The target was a DUF5678 domain-containing protein from Candidatus Staskawiczbacteria.

Target sequence: MEENLVKTVDIGAIVNKGKRIYEKIKSKYQPKYNGKFLAIEVDSKDVFFADSSVKAVEAAKKKYPDKVFFVVKIGFSVNEIFSRLKKDAL

Starting minibinder sequence: SRPARIIKEKIREFHKKVTNPDEMAEYVYMLALNTRELVPGMSAETIEKRVDILVEVAKTGDVDKLLRTVEEVS

Computed backbone of the complex, before any changes:
Amino acid sequence: MEENLVKTVDIGAIVNKGKRIYEKIKSKYQPKYNGKFLAIEVDSKDVFFADSSVKAVEAAKKKYPDKVFFVVKIGFSVNEIFSRLKKDAL
Amino acid sequence: SRPARIIKEKIREFHKKVTNPDEMAEYVYMLALNTRELVPGMSAETIEKRVDILVEVAKTGDVDKLLRTVEEVS
């Protein structure tokens, strides 16, 4: 019997693994692509680039329909994700 | 709804371990973006607005309001 992936996957672990992967690759994307999004599949370390968080996840799900993804806004912390309600820094 | 129930369950579980609002907001961001059942038939813009609302509430540290907000945006 298959379960919902979100219900069975440890999202906290995905976040921790995703952050470690992002730290290793972020220089390829910052500052050139600041404000764009990456979705990272943490087992393969495969990366999906898009203009929005939803589009990044959609691209990732086409290749990995059975995985959960770490999503990052390039150049921003989680506290800065609200920047759409304020003018972007810089 | 079933997606809302799953999201609320995961939030309650995480809150038992973590009280930091910034960590909760990060968790909620990932949870909401990866929950397929929040997204069926919904535009990318609408999904992003719902995620932003949930993250904004999570950052306040008011977990009861967060749980109510999950139900409201579902």
């Amino acid at each position: 019997m298959e379960e919902n992936l979100v219900k069975t996957v440890d999202i906290g672990a995905i976040v921790n693994k995703g952050k470690r992967i992002y730290e290793k690759i972020k220089s390829k994307y910052q500052p050139k692509y600041n404000g764009k999004f990456l979705a990272i599949e943490v087992d393969s370390k495969d990366v999906f680039f898009a203009d929005s968080s939803v589009k990044a996840v959609e691209a990732a799900k086409k290749k990995y329909p059975d995985k959960v993804f770490f999503v990052v806004k390039i150049g921003f912390s989680v506290n800065e994700i609200f920047s759409r309600l304020k003018k972007d820094a810089l | 709804s079933r997606p809302a129930r799953i999201i609320k369950e995961k939030i309650r579980e995480f809150h038992k371990k973590v009280t930091n609002p910034d960590e909760m907001a990060e968790y909620v961001y990932m949870l909401a973006l990866n929950t397929r059942e929040l997204v069926p038939g919904m535009s990318a813009e609408t999904i992003e607005k719902r995620v932003d609302i949930l993250v904004e509430v999570a950052k306040t540290g008011d977990v009861d309001k967060l749980l109510r907000t999950v139900e409201e945006v579902s």

All structures and outcomes described here were computed from models of the binding interface rather than measured.

## Design 1: positions 26 and 33

The first design carried glutamine in place of Glu26 and arginine in place of Leu33. On the target, Glu26 had contacted Val15 and Val78 and formed a salt bridge with Lys19, while Leu33 lay against Ser53 and Val71. What the pair produced was far weaker predicted binding than the starting sequence, which remained the lead. No reliable binding orientation emerged, perhaps because a charge pair was removed and a charge entered a largely nonpolar site.

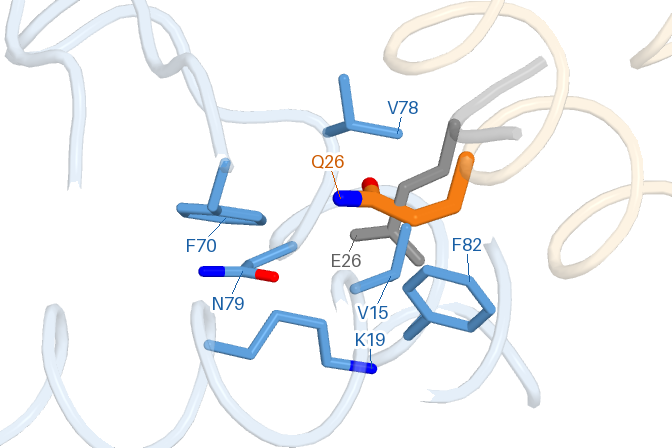
Glutamine (orange) in place of Glu26 (gray), with target Val15, Lys19 and Val78 in blue. In every panel, a dashed line is a polar contact in that particular model; the text counts only contacts that most of the models share.

## Design 2: positions 9 and 34

Phenylalanine stood in place of Glu9, which had grazed target Lys7, and methionine in place of Asn34, which had touched target Val68 and Phe69 and hydrogen-bonded to the latter's backbone. This variant was a much weaker predicted binder than the current lead. The complex could not be modelled with confidence, possibly because a methionine side chain cannot reproduce that bond.

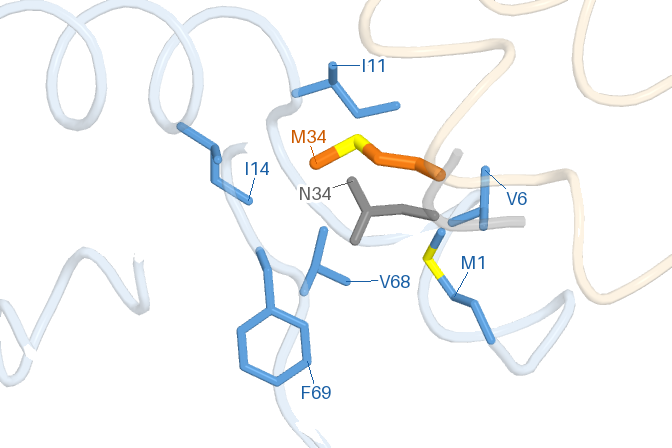
Methionine in place of Asn34, with target Val68 and Phe69.

## Design 3: position 29

Leucine was tried in place of Tyr29, which had rested on target Val71. As a result, computed affinity decreased. Leucine still reached Val71, but binder Met30 traded that contact for target Ile11 and Ile14, suggesting that an aromatic ring supported the local packing better.

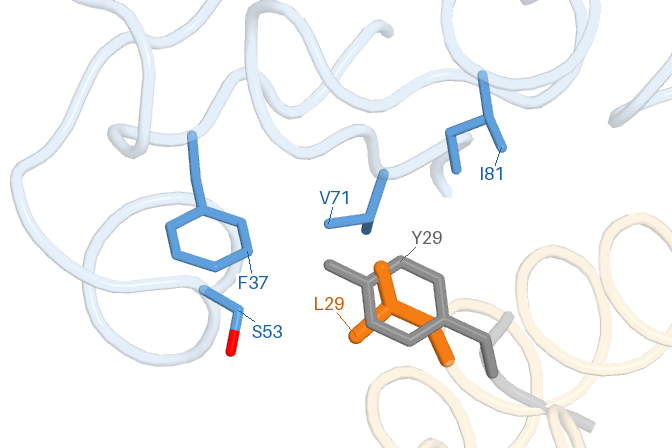
Leucine in place of Tyr29, with target Val71 and Ile81.

## Design 4: positions 26 and 56

Aspartate was introduced in place of both Glu26, the partner of target Lys19, and Glu56, which had touched target Phe82. The models indicated that these replacements would compromise binding. Asp26 lost the salt bridge and only brushed target Asn79 and Phe82, while Asp56 made no stable contact. The charges were conserved, so shorter reach was the likely cause.

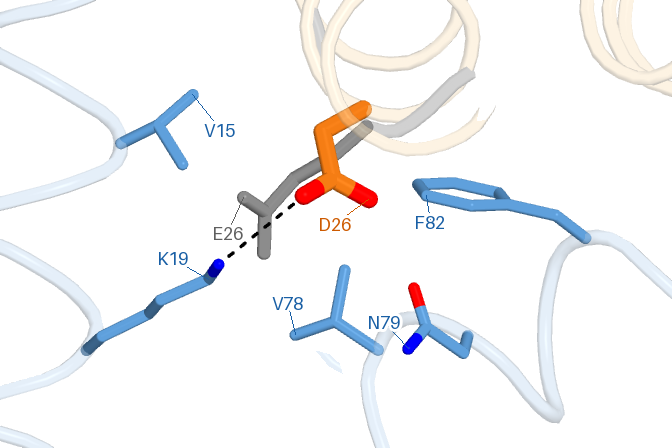
Aspartate in place of Glu26, with target Lys19, Asn79 and Phe82.

## Design 5: positions 27, 34 and 56

This design had leucine in place of Tyr27, glutamate in place of Asn34 and alanine in place of Glu56. The original residues had engaged target Ile11, the Val68–Phe69 segment and Phe82, respectively. The replacements were predicted to render the binder less potent than the current lead. Leu27 kept its contact, but Ala56 disengaged and Glu34 lacked the backbone hydrogen bond, either of which may have contributed.

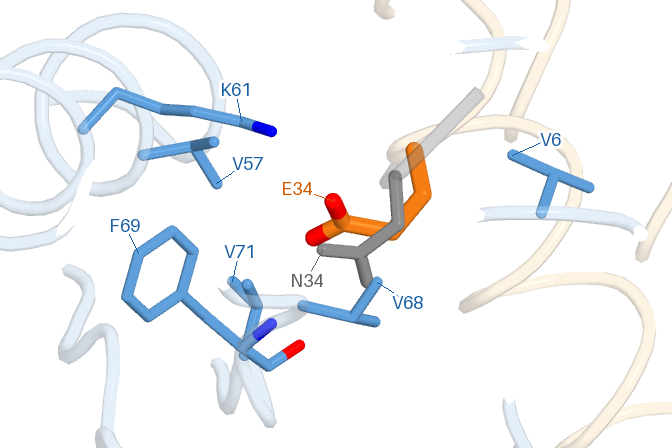
Glutamate in place of Asn34, with target Val68 and Phe69.

## Design 6: position 33

Tyrosine was placed in the binder in place of Leu33, a neighbour of target Ser53 and Val71. The result was weaker modelled binding. The ring kept both contacts and added target Phe37, but binder Glu26, Tyr29 and Ala44 lost their packing against target Val15, Val71 and Val54, respectively. Despite some gains elsewhere, the extra bulk appeared to disturb the fit.

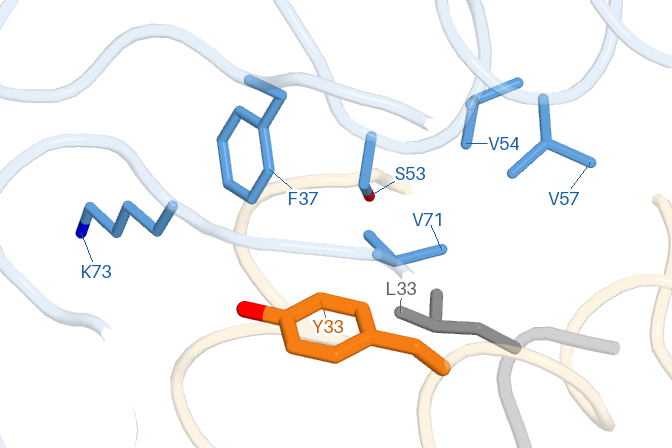
Tyrosine in place of Leu33, with target Phe37, Ser53 and Val71.

## Design 7: position 30

Asparagine stood in place of Met30, which had lain against target Val15, Phe70 and Val71. This variant was a stronger predicted binder and became the current lead. Asn30 retained the first two contacts and hydrogen-bonded to the backbone of Val71. Its short amide probably satisfied a polar group on the target strand that methionine could only cover.

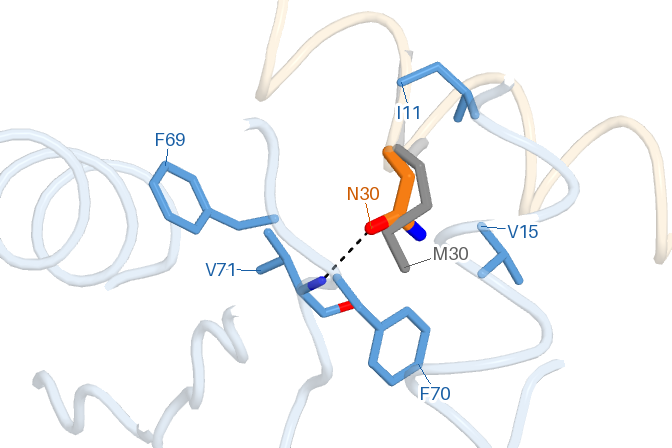
Asparagine in place of Met30, with target Val15, Phe70 and Val71.

## Design 8: positions 22 and 52

Glutamate was introduced in place of Asp22, which had scarcely reached target Val78 and Asn79, and of Asp52, which had no lasting contact. Computed affinity increased, and both replacements were carried forward. Glu22 now met target Asn79 and Glu52 met target Phe82, while binder Tyr29 gained target Ile81 and Phe82. Longer side chains plausibly helped, although their contributions could not be separated.

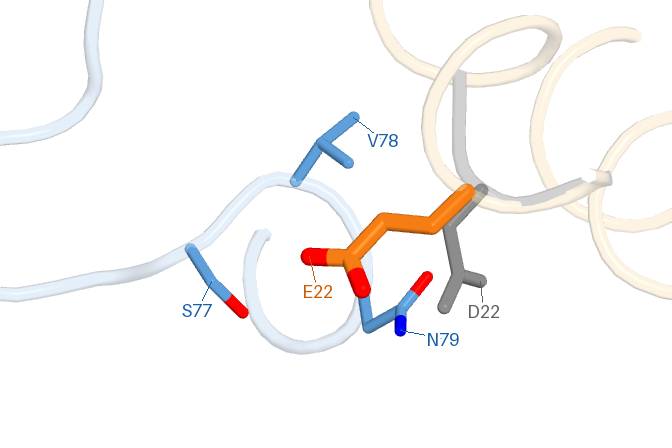
Glutamate in place of Asp22, with target Val78 and Asn79.

## Design 9: positions 31 and 48

Tyrosine in place of Leu31 was combined with lysine in place of Glu48. Leu31 had touched target Ile11, and Glu48 had hydrogen-bonded to target Ser52 while resting on Val54. With these replacements, binding was expected to be severely compromised. Tyr31 added target Val6, but Lys48 made no persistent contact, a loss that may have outweighed the added packing.

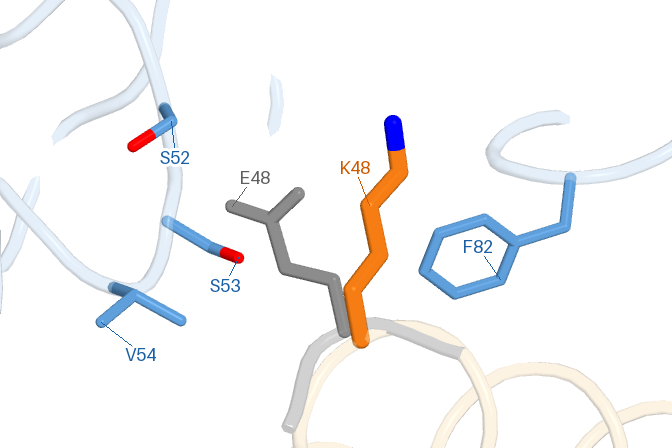
Lysine in place of Glu48, with target Ser52 and Val54.

## Design 10: positions 22, 31 and 48

This design carried glutamine in place of Glu22, phenylalanine in place of Leu31 and proline in place of Glu48. Their target partners had been Asn79, Ile11, and Ser52 with Val54, respectively. The combination rendered the binder far less potent in the prediction. Gln22 kept its contact and Phe31 added target Val6, but Pro48 lost the hydrogen bond and may also have strained the third helix.

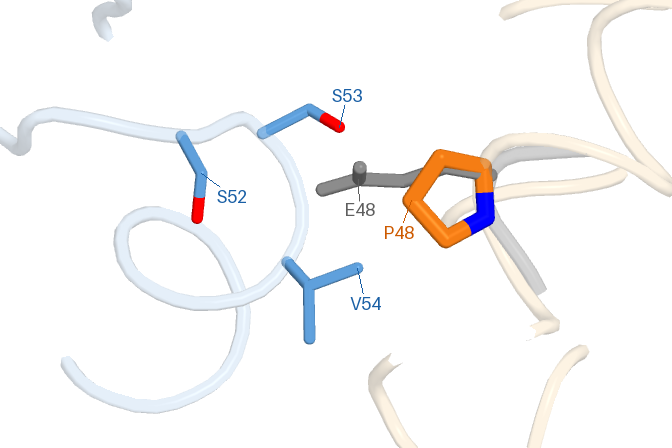
Proline in place of Glu48, with target Ser52 and Val54.

## Design 11: positions 29, 36 and 73

Phenylalanine stood in place of both Tyr29 and Arg36, and isoleucine in place of Val73. Tyr29 had contacted target Val71, Ile81 and Phe82, Arg36 had skimmed target Val54, Val57 and Glu58, and Val73 had no stable contact. What these replacements produced was tighter predicted binding, and the design became the current lead. Phe29 kept all three partners, Phe36 and Ile73 were not steadily engaged, and binder Leu33 gained target Val57. Removing a hydroxyl from a nonpolar patch may have helped, but that change was not isolated.

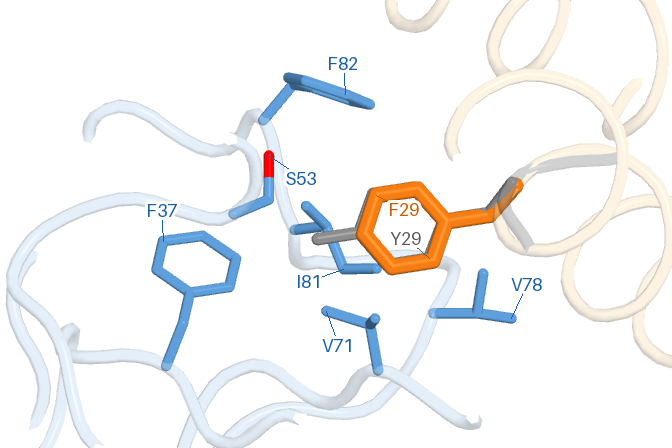
Phenylalanine in place of Tyr29, with target Val71, Ile81 and Phe82.

## Design 12: positions 29 and 38

Aspartate was tried in place of Phe29, which had occupied that patch, and lysine in place of Leu38, which had touched target Glu2, Glu3 and Leu5. The variant was a far weaker predicted binder than the current lead. Asp29 disengaged, Lys38 kept only Glu2, and binder Glu22, Ala25 and Glu52 lost packing. A small charged group was probably ill suited to the hydrophobic surface.

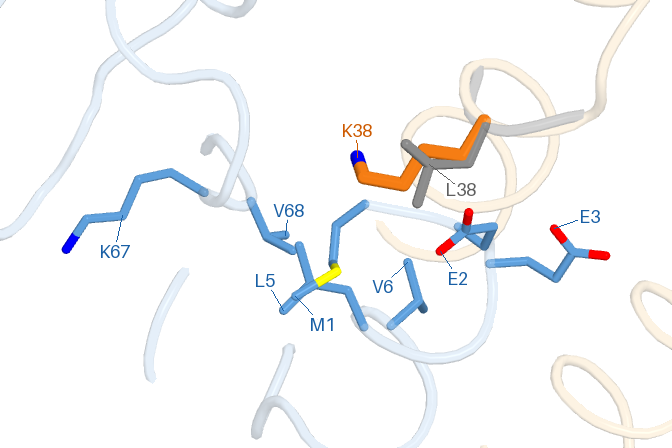
Lysine in place of Leu38, with target Glu2, Glu3 and Leu5.

## Design 13: positions 9, 10 and 29

Methionine stood in place of Glu9, and tyrosine in place of both Lys10 and Phe29. Glu9 had grazed target Lys7, Lys10 had hydrogen-bonded to the target backbone at Lys7 and Val9, and Phe29 had covered the nonpolar patch. As a result, computed affinity fell sharply. Tyr10 reached target Ile11 but kept only the Val9 bond, binder Ile6 lost its packing, and Tyr29 retained the same partners. A looser hold near the target's N-terminus and the restored hydroxyl were both possible causes.

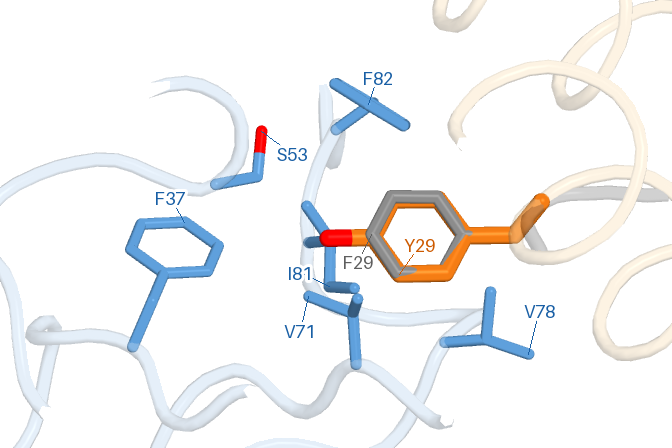
Tyrosine in place of Phe29, with target Val71, Ile81 and Phe82.

## Design 14: position 33

Lysine was introduced in place of Leu33, which had sat among target Ser53, Val57 and Val71. The models indicated that this would greatly impair binding. Lys33 hydrogen-bonded to Ser53 but left both valines, and binder Glu37 lost its salt bridge to target Lys61. One polar bond apparently could not compensate for these losses.

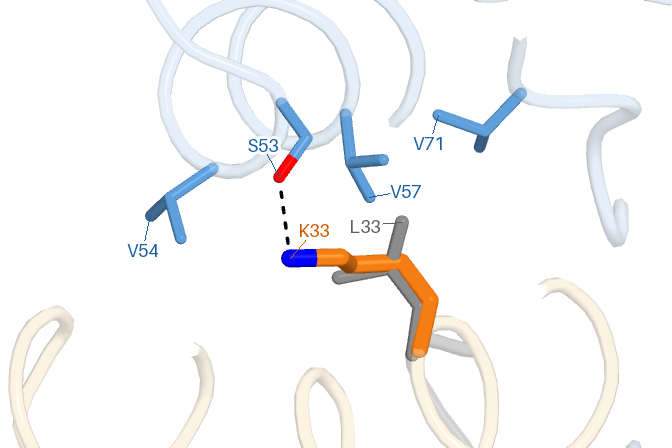
Lysine in place of Leu33, with target Ser53, Val57 and Val71.

## Design 15: position 34

This design had isoleucine in place of Asn34, which had touched target Val68 and bonded to the backbone of target Phe69. The replacement was predicted to make the binder much less potent. Ile34 preserved the packing but could not form the bond, and binder Glu37 and Leu38 each lost a contact. This single change suggested that the amide was an important anchor.

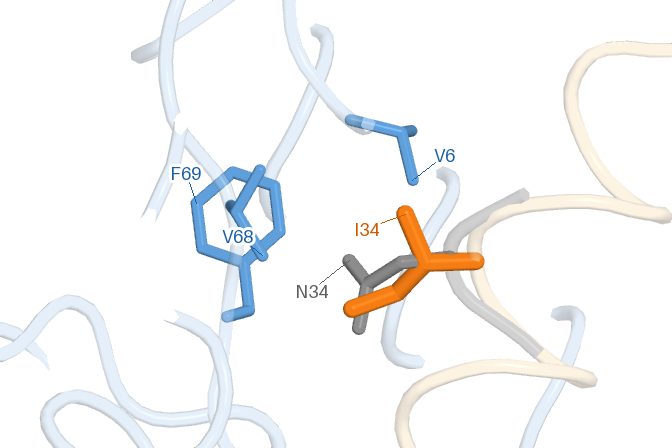
Isoleucine in place of Asn34, with target Val68 and Phe69.

## Design 16: positions 27, 38 and 48

Phenylalanine stood in place of Tyr27, isoleucine in place of Leu38 and serine in place of Glu48. On the target, Tyr27 had met Ile11 and Gly12, Leu38 the N-terminal residues, and Glu48 Val54. Together the replacements produced weaker modelled binding. Phe27 kept its contacts, but Ile38 and Ser48 made only glancing ones, and binder Glu37 lost its bonds to target Lys61. Altered branching and shorter reach may have loosened the interface.

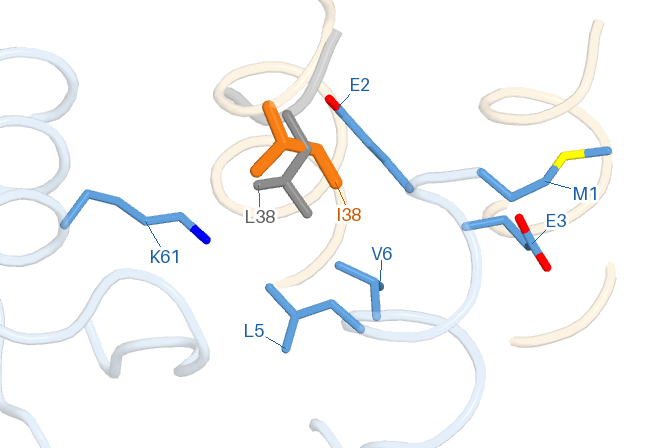
Isoleucine in place of Leu38, with target Glu2, Leu5 and Lys61.

## Design 17: positions 9, 29 and 34

Tryptophan was tried in place of both the peripheral Glu9 and Phe29, which had contacted target Val71, Ile81 and Phe82, with valine in place of the backbone-bonded Asn34. This variant was a far weaker predicted binder. Trp9 made no stable contact, whereas Trp29 added target Phe37, Ser53 and Val78 and a hydrogen bond to the Val71 backbone. Val34 lost the bond to target Phe69, which may have outweighed those gains, although crowding by Trp29 was also possible.

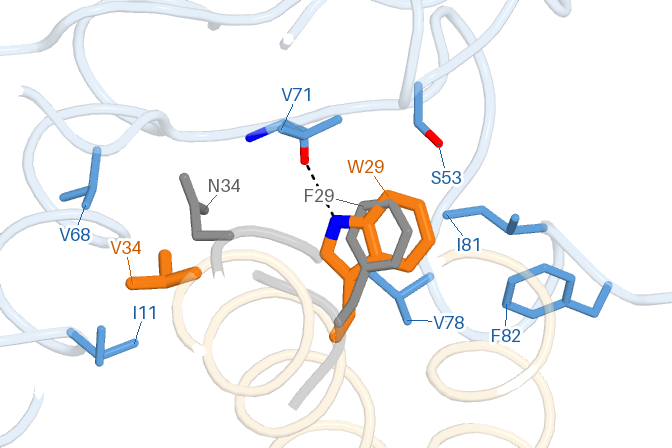
Tryptophan in place of Phe29 and valine in place of Asn34, with target Val68, Val71 and Phe82.

## Design 18: positions 26 and 48

Aspartate in place of Glu26 accompanied proline in place of Glu48. Glu26 had engaged target Val15, Lys19 and Val78, and Glu48 target Val54. Computed affinity decreased greatly as a result. Asp26 kept the salt bridge this time but packed only against Val78, while Pro48 retained Val54 and added target Leu90. Reduced packing at position 26 and helix distortion by proline were plausible explanations.

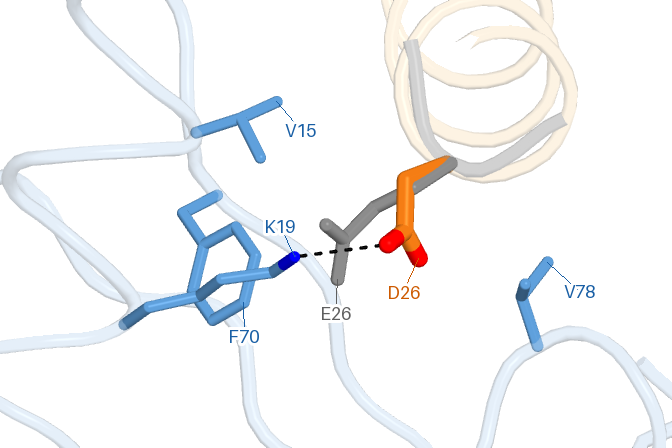
Aspartate in place of Glu26, with target Val15, Lys19 and Val78.

## Design 19: positions 6, 29 and 37

Valine stood in place of both Ile6 and Phe29, and methionine in place of Glu37. Ile6 had touched target Glu3 and Lys7, Phe29 the nonpolar patch, and Glu37 target Val57, Glu58 and Lys61. With these replacements, binding was expected to be badly compromised. Val6 of the binder kept only target Lys7, Val29 kept only target Phe82, and Met37 gained target Val54 but lost the Lys61 salt bridge. The smaller side chains probably left their sites underfilled.

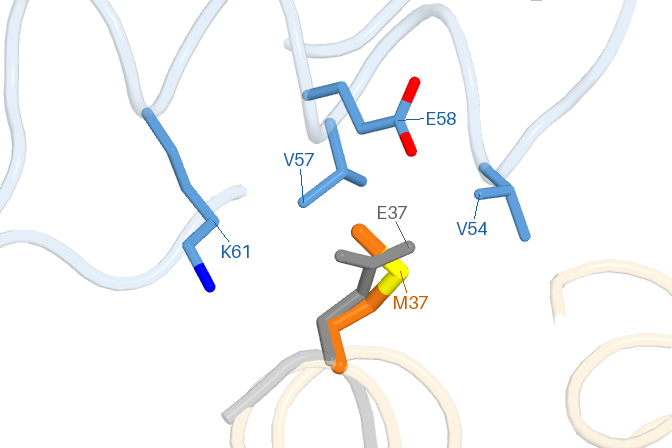
Methionine in place of Glu37, with target Val57, Glu58 and Lys61.

## The resulting binder

Design 11 was the best overall, with a confidently modelled interface and far better predicted binding than the start. Its replacements were Glu22, Phe29, Asn30, Phe36, Glu52 and Ile73.

Final sequence: SRPARIIKEKIREFHKKVTNPEEMAEYVFNLALNTFELVPGMSAETIEKRVEILVEVAKTGDVDKLLRTVEEIS

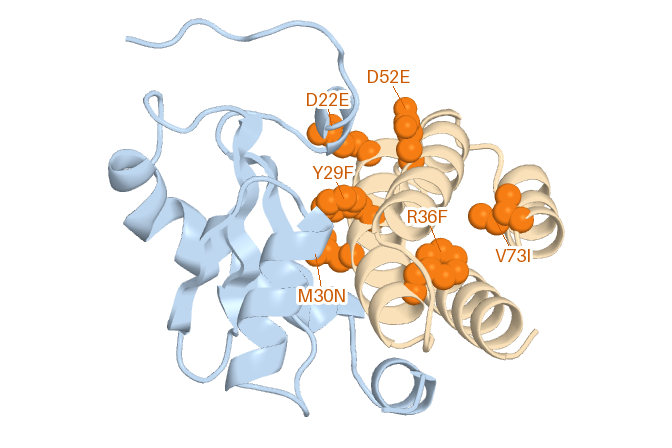
The final complex, with the target in pale blue, the binder in pale orange and the replaced side chains as orange spheres.

The predictions favored an interface carried by the binder's second helix. Single replacements supported asparagines at positions 30 and 34, bonded to the target backbone at Val71 and Phe69, and a compact hydrophobic leucine at 33. They also supported an aromatic ring at 29, where the best design set phenylalanine against target Val71, Ile81 and Phe82.

Combined replacements gave less direct support to full-length glutamates at binder positions 22, 26, 37, 48 and 52, with those at 26, 37 and 52 pairing with target Lys19, Lys61 and Arg84. They likewise favored keeping binder Lys10 and Leu38 against the target's N-terminal region. The predictions disfavored charged or bulky residues at 33, small or nonaromatic ones at 29, loss of the amide at 34, shortening of Glu26 and proline at 48. Added contacts did not by themselves improve predicted binding when existing hydrogen bonds or neighbouring packing were lost.